The binder covers a mixed surface on bacterial gluconokinase, where exposed hydrophobic side chains, many of them in loops, lie among polar and charged residues from neighbouring helices.

Target sequence: MQNEPSSGSSCAIVVMGVSGAGKSTVAALLADRVGGLYIDADDLHSDDAKRRMARGLPLADEDRAPWLARVADRMSWAVREGHRPVVACSALRRSHRDALRRACASVLFVHLVGSRELLEARLNERAGHFMPKTLLASQLETLEPLEPDESGFRISIHAPVAEIVEAAARRCAVP

Starting minibinder, 63 residues: MRKLTAEELYELGKAGMSNFSEESFEMLREIIEEYFESGGSISTPEDVRDVFRLFFKFLFFNQ

Structure prediction before any mutation:
Amino acid sequence: MQNEPSSGSSCAIVVMGVSGAGKSTVAALLADRVGGLYIDADDLHSDDAKRRMARGLPLADEDRAPWLARVADRMSWAVREGHRPVVACSALRRSHRDALRRACASVLFVHLVGSRELLEARLNERAGHFMPKTLLASQLETLEPLEPDESGFRISIHAPVAEIVEAAARRCAVP
Amino acid sequence: MRKLTAEELYELGKAGMSNFSEESFEMLREIIEEYFESGGSISTPEDVRDVFRLFFKFLFFNQ
Repeated sequence: MQNEPSSGSSCAIVVMGVSGAGKSTVAALLADRVGGLYIDADDLHSDDAKRRMARGLPLADEDRAPWLARVADRMSWAVREGHRPVVACSALRRSHRDALRRACASVLFVHLVGSRELLEARLNERAGHFMPKTLLASQLETLEPLEPDESGFRISIHAPVAEIVEAAARRCAVP
Repeated sequence: MRKLTAEELYELGKAGMSNFSEESFEMLREIIEEYFESGGSISTPEDVRDVFRLFFKFLFFNQ
């Protein structure tokens, strides 16, 4: 008897949004909820890039395409191994989402959305950390919302995290 | 080290930003001004590193 894993029967999930939206928390909980494999894109920088960031040095523009390729490769690997990847990744621009989509035949984007006021409040509540409003404003200007031809949906972060995860899980269920 | 002014911090960061756009320089200046307006100071190399780590990581993810 040959029991094959249900590879390709469910889509990869990318939890996207600006800083302060809760991407890592939601992605980790959603992965647990749907039996998926949690992946944090921030963990996939090269060792050299990680060292530069820790030292406060700039990252080169040419490092971005390899970083996105590493995220995409990890997603593709997860699917080949019979897992459902659930990825935390900002994915603010359509071109970023297109790059991830090229690696996996089916990707569902979960866009965590909050008002500027809520996002600022959450960022300012972090004790001992400076987070300039200029940076959040820049992210909000950079954000290209999901387009009608993209597979994905928006979820407000104004709800408790448990409700966000349950709502996302219902939308991520295979038909 | 001696405390740095906002102008000194800006020039230090700018010196490490060959091939960056004028928009990036303007954003660096605004972030430095906001840091000092919020009561920050730059008294140690770690202070410099922390501000630049935030800025460069953010700039990278936004492009």

At the start, the binder's second helix lies against the target stretch from F130 to L135. Its third helix runs along target M53 to L59 and reaches W67, R93 and Q139. All structures and binding effects described here are computed, and only experiments could confirm them.

## Variant 1: third-helix phenylalanines

F56V/F58H/F60G is predicted to impair binding relative to the starting design. There, binder F56 rests on target G56, L57 and P58, binder F58 meets target L135, and binder F60 sits among target H45, L59, D63, R64 and W67. The variant cannot be placed reliably, so its contacts are unknown. Lost hydrophobic packing is a plausible cause, although no single change can be blamed.

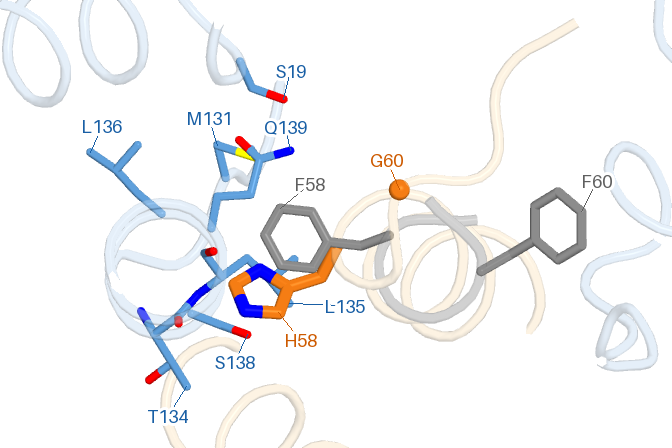
F60G and F58H overlaid on the earlier pose near target S19, M131, L135 and Q139, with old side chains in gray, new ones in orange and target residues in blue. The close-ups each come from a single predicted structure, whose polar contacts are dashed; a bond that most other predictions lack is treated as absent in the text.

## Variant 2: positions 27, 30 and 53

M27R/E30D/R53K is predicted to bind more weakly than the starting design, which remains the current lead. Binder M27 and E30 only graze the area around target T134, while binder R53 lies against target M53 and A54. Two changes keep their charge but shorten the side chain, and the other adds a charge near target L135. With no dependable model of the complex, these effects cannot be separated.

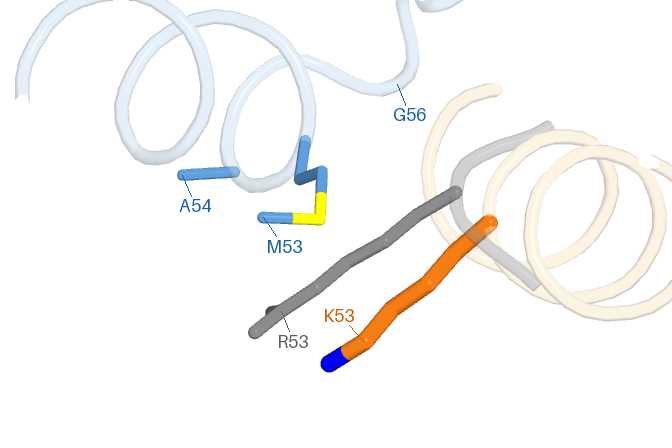
R53K overlaid on the earlier pose beside target M53, A54 and G56.

## Variant 3: positions 27, 34 and 63

M27N/E34Y/Q63E is predicted to destabilize the complex and is set aside. Binder M27 and Q63 are peripheral, but E34 packs against target F130, P132 and K133 and hydrogen-bonds to the K133 and T134 backbone and the T134 side chain. Tyrosine would struggle to reproduce this carboxylate network. That may explain the loss, though the variant's placement is uncertain.

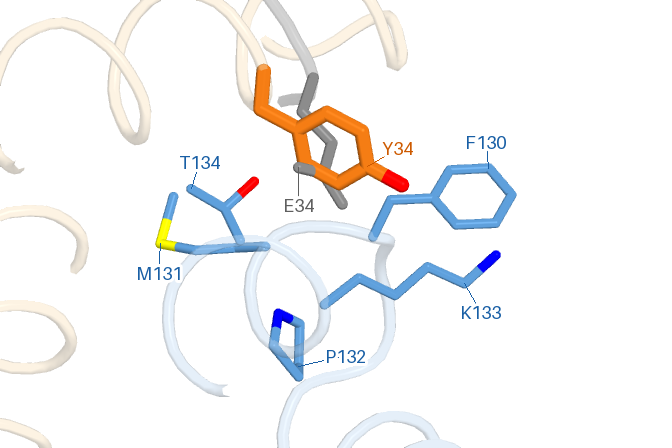
E34Y beside the target segment from F130 to T134.

## Variant 4: positions 20, 56 and 60

Together, F20R/F56G/F60E are predicted to diminish binding. In the current lead, binder F20 and F56 both touch target P58, and binder F60 covers the adjacent target L59. No reliable pose emerges, but replacing these rings with charged residues and glycine probably strips nonpolar cover from this loop. Glycine may also loosen the third helix.

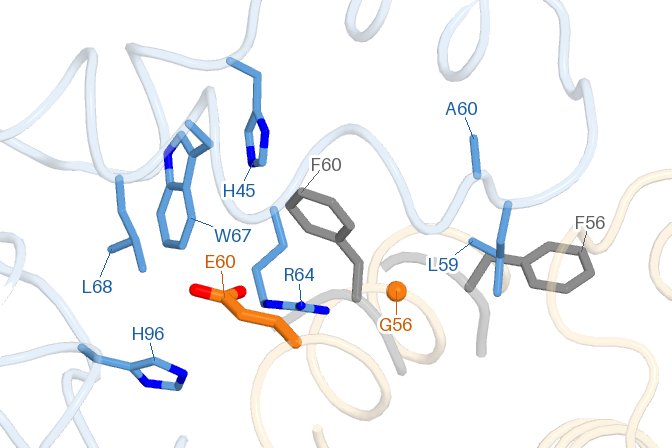
F60E and F56G with target H45, L59, R64 and W67.

## Variant 5: positions 49, 58 and 61

Weaker binding is predicted for R49Y/F58V/F61I. In the current lead, binder R49 contacts target R55, binder F58 contacts target L135, and binder F61 contacts target D42 and W67. Valine and isoleucine remain hydrophobic but have less reach than phenylalanine. Poorer packing is one possible explanation, which the variant's unresolved binding mode leaves open.

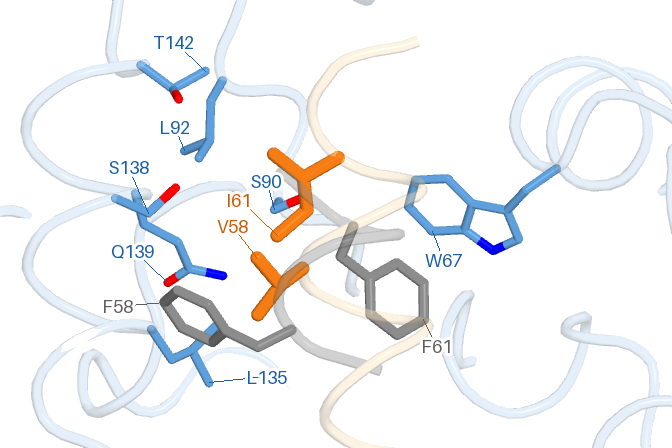
F61I and F58V with target W67, L92, L135 and Q139.

## Variant 6: position 30

E30M alone is predicted to impair binding, so the starting design stays in place. Binder E30 only brushes target T134, and the methionine variant has no trustworthy pose. So light a contact does not explain the result.

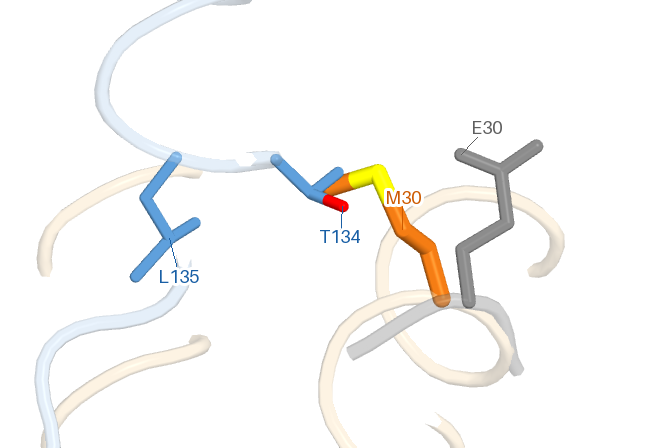
E30M overlaid on the earlier pose near target T134 and L135.

## Variant 7: the second helix and following loop

E23K/I31V/G40I is predicted to bind far more tightly and becomes the current lead. Binder positions 23 and 40 previously had no stable contact. Now K23 forms a salt bridge with target E141, and binder I40 packs against target F130. The smaller binder V31 gives up target F130 while keeping P132, T134 and L135.

Elsewhere, binder Y35 gains target P132, binder S38 reaches target F130, and binder R53 hydrogen-bonds to the backbone of target A54. Charge complementarity and fuller burial of the target's F130 ring probably contribute, but no change is tested alone.

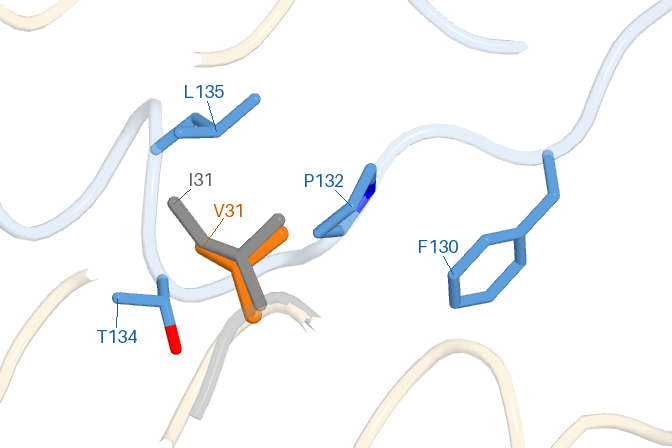
I31V against target F130, P132, T134 and L135.

## Variant 8: position 35

Y35M is predicted to destabilize the complex relative to the new lead and is not kept. Methionine touches target F130 and P132 just as tyrosine does, and binder N62 even gains a backbone hydrogen bond to target T142. The contacts therefore do not account for the loss. A flat, rigid ring may simply fit phenylalanine and proline better than a flexible chain.

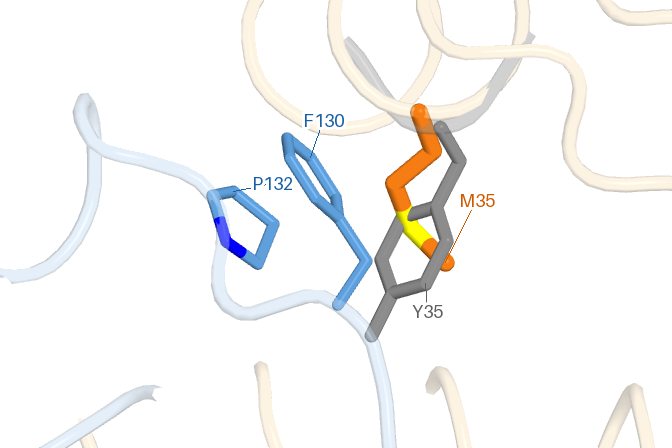
Y35M beside target F130 and P132.

## Variant 9: positions 55, 56 and 61

F55G/F56L/F61H is predicted to diminish binding sharply. In the current lead, binder F55 skims target L135, binder F56 covers target G56 to P58, and binder F61 meets target D42, H45 and W67. The variant finds no convincing position on the target. A helix weakened by glycine and reduced hydrophobic packing could both play a part.

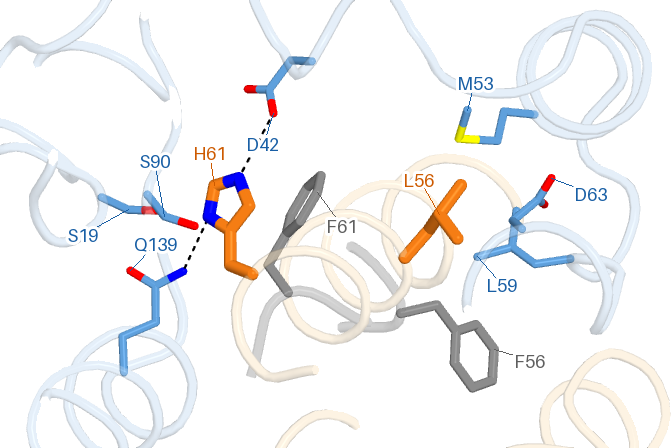
F61H and F56L with target S19, D42, M53 and L59.

## Variant 10: positions 36, 58 and 62

F36E/F58N/N62L is predicted to leave binding about the same and is not carried forward. Binder position 36 makes no lasting contact either way. Binder N58 keeps target L135 but trades packing on S19, M131 and Q139 for hydrogen bonds to S138 and Q139. Binder L62 does the reverse, losing the hydrogen bond to target S138 and adding packing on T142, while its backbone still bonds to R93.

Binder K57 also gains a salt bridge to target D42 and binder R53 picks up target M53, whereas binder M27 loses target L135. The gains and losses appear to cancel.

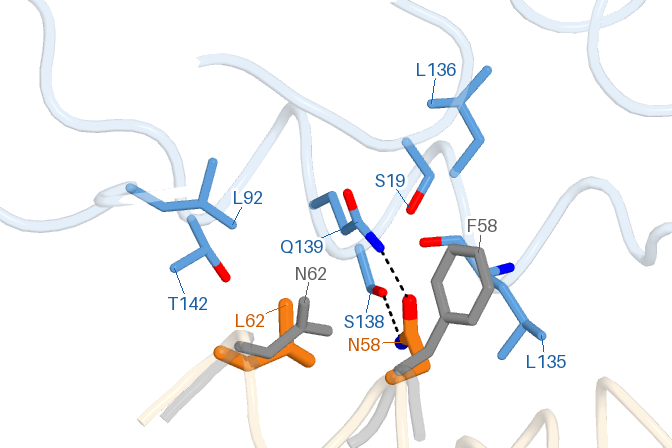
N62L and F58N near target L135, S138, Q139 and T142.

## Variant 11: position 60

F60N has little predicted effect on binding, and the current lead stands. Binder F60 packs among target H45, L59, D63, R64 and W67, with a backbone hydrogen bond to R64. Asparagine retains only target L59 and adds a hydrogen bond to its backbone. Either that bond compensates, or the ring contributes less than its broad contacts suggest. The losses in variants 1 and 4 thus need not stem from removing F60.

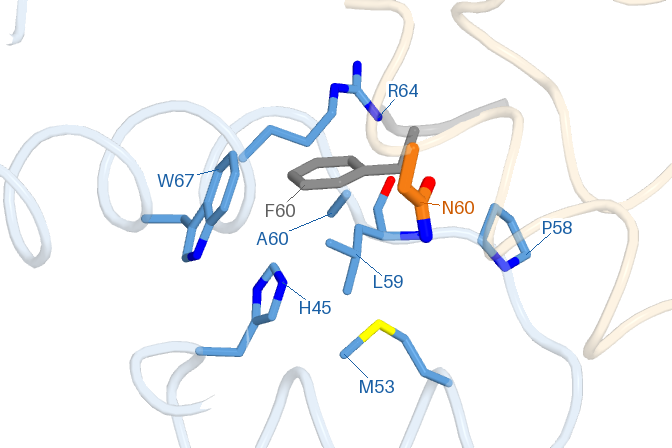
F60N among target H45, L59, R64 and W67.

## Variant 12: positions 53, 60 and 63

Predicted binding is essentially unchanged by R53Y/F60W/Q63K, which is not adopted. Binder Y53 packs against target M53 in place of arginine's hydrogen bond to target A54. Binder W60 preserves the phenylalanine's contacts and adds a hydrogen bond to the backbone of target A60. At the formerly loosely engaged terminus, binder K63 forms a salt bridge with target D61 and a backbone hydrogen bond to target H96. These exposed polar interactions may offer little over contact with water.

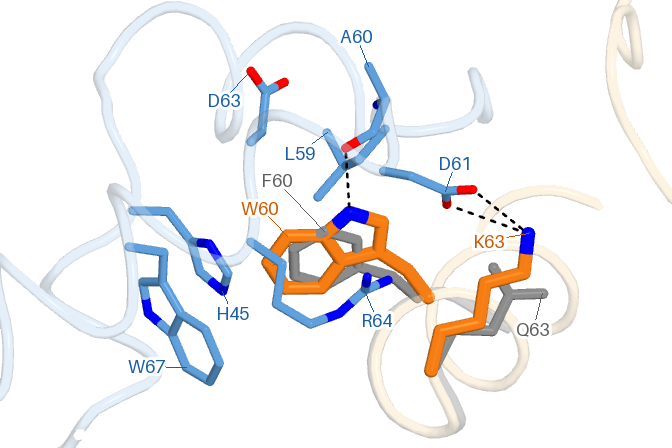
F60W and Q63K with target A60, D61, R64 and W67.

## Variant 13: position 38

S38A is predicted to improve binding and joins the current lead. Both serine and alanine pack against target F130, so the partner is the same. Removing a hydroxyl beside an aromatic ring may make burial easier, and alanine's preference for helices may steady the end of the binder's second helix.

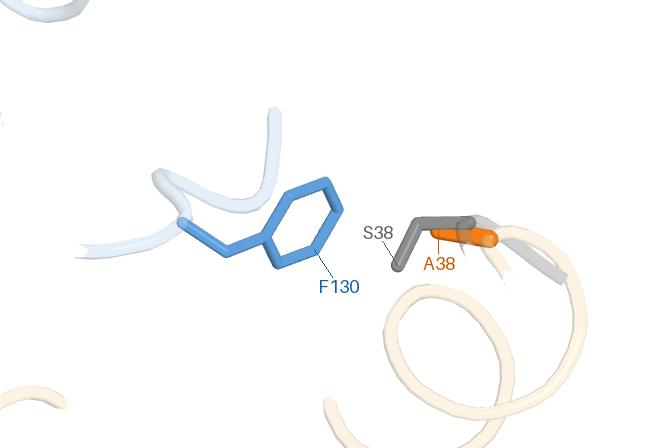
S38A next to target F130.

## Variant 14: position 20

With F20L, the design is predicted to bind more weakly, so phenylalanine stays. From its binder loop, F20 reaches target P58, whereas leucine holds no consistent contact. Binder L54 also loses target H129. Aromatic rings stack well on proline, and leucine probably lacks the reach and flat face needed here.

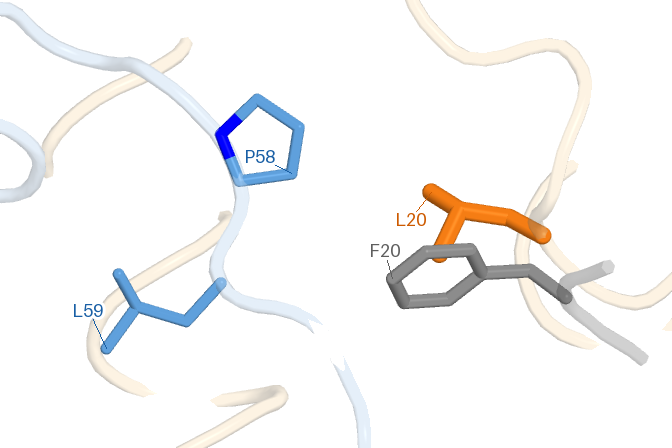
F20L near target P58 and L59.

## Variant 15: positions 30, 34 and 58

E30K/E34M/F58A is predicted to impair binding severely and is dropped. It reverses a charge near target T134, removes the carboxylate that bonds to target K133 and T134, and deletes a ring lying against target S19, M131, L135 and Q139. The new contacts cannot be modelled with confidence. The result agrees with earlier losses involving binder E30 and E34, without showing which change costs most.

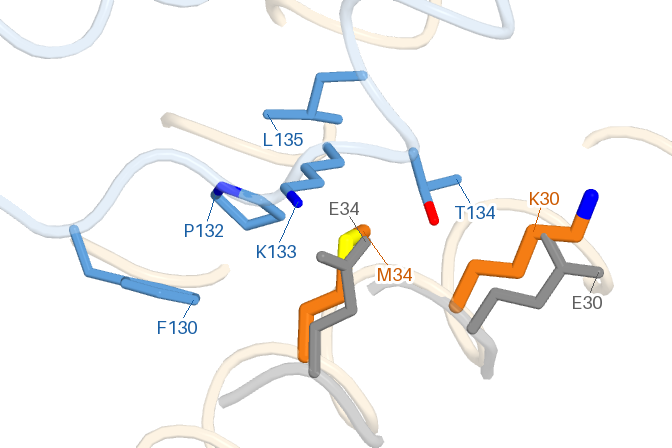
E34M and E30K overlaid on the earlier pose near target F130, P132, K133 and T134.

## Variant 16: positions 16, 61 and 63

G16E/F61M/Q63N is predicted to stabilize the complex and becomes the current lead. In the binder's first helix, E16 packs along target L57 and P58, where glycine scarcely reached P58. Binder M61 gives up packing on target W67 for glancing contacts around S90 and L92. Binder N63 keeps a backbone hydrogen bond to target H96 and replaces packing on target R64 with another, while binder L54 loses target H129. Better loop coverage and terminal anchoring may outweigh the lost packing, but the individual effects are unresolved.

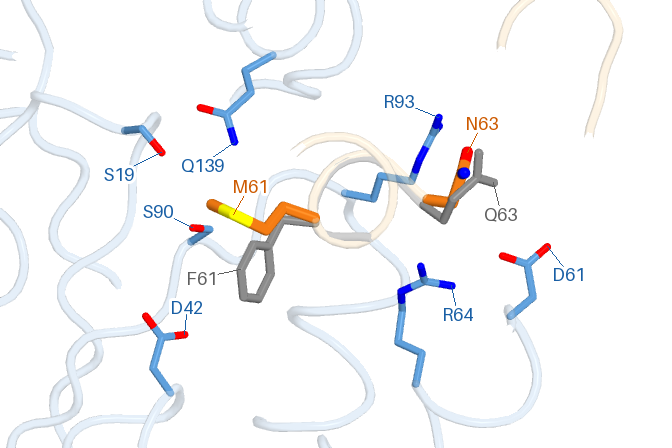
F61M and Q63N with target S19, R64, S90 and Q139.

## The resulting design

The best design overall is variant 16, which carries G16E/E23K/I31V/S38A/G40I/F61M/Q63N. It is predicted to bind far more tightly than the start, with a confidently modelled interface.

Final sequence: MRKLTAEELYELGKAEMSNFSEKSFEMLREVIEEYFEAGISISTPEDVRDVFRLFFKFLFMNN

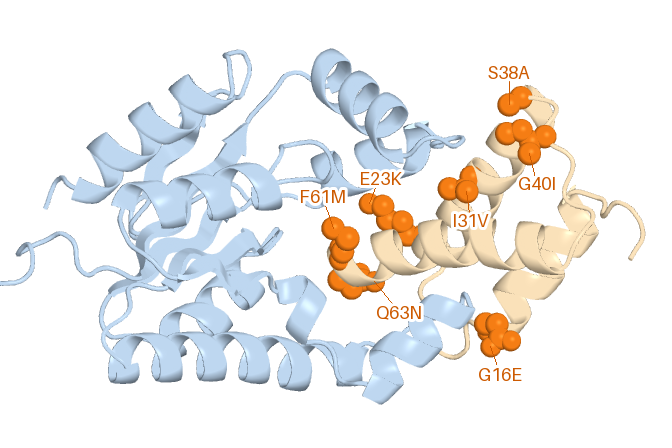
The whole final complex, with the target in pale blue, the binder in pale orange and side chains that differ from the start as orange spheres.

## What the target favors

Around target F130 and P132, the predictions favor close, largely nonpolar packing from binder V31, Y35, A38 and I40. Single changes support tyrosine over methionine at 35 and alanine over serine at 38. Nearby, they favor binder E30, the hydrogen-bonding E34, and K23 opposite target E141. At target P58, they favor the rings of binder F20 and F56, with E16 alongside. The evidence for binder positions 16, 23, 31, 34, 40 and 56 comes only from combined changes.

The binder's C-terminal end is more tolerant. Position 60 accepts asparagine, and positions 58, 61, 62 and 63 accept alternatives in combinations that supply new contacts. The predictions argue against replacing binder E30 or E34, exchanging the rings at 20 or 35 for aliphatic chains, or removing several third-helix phenylalanines at once.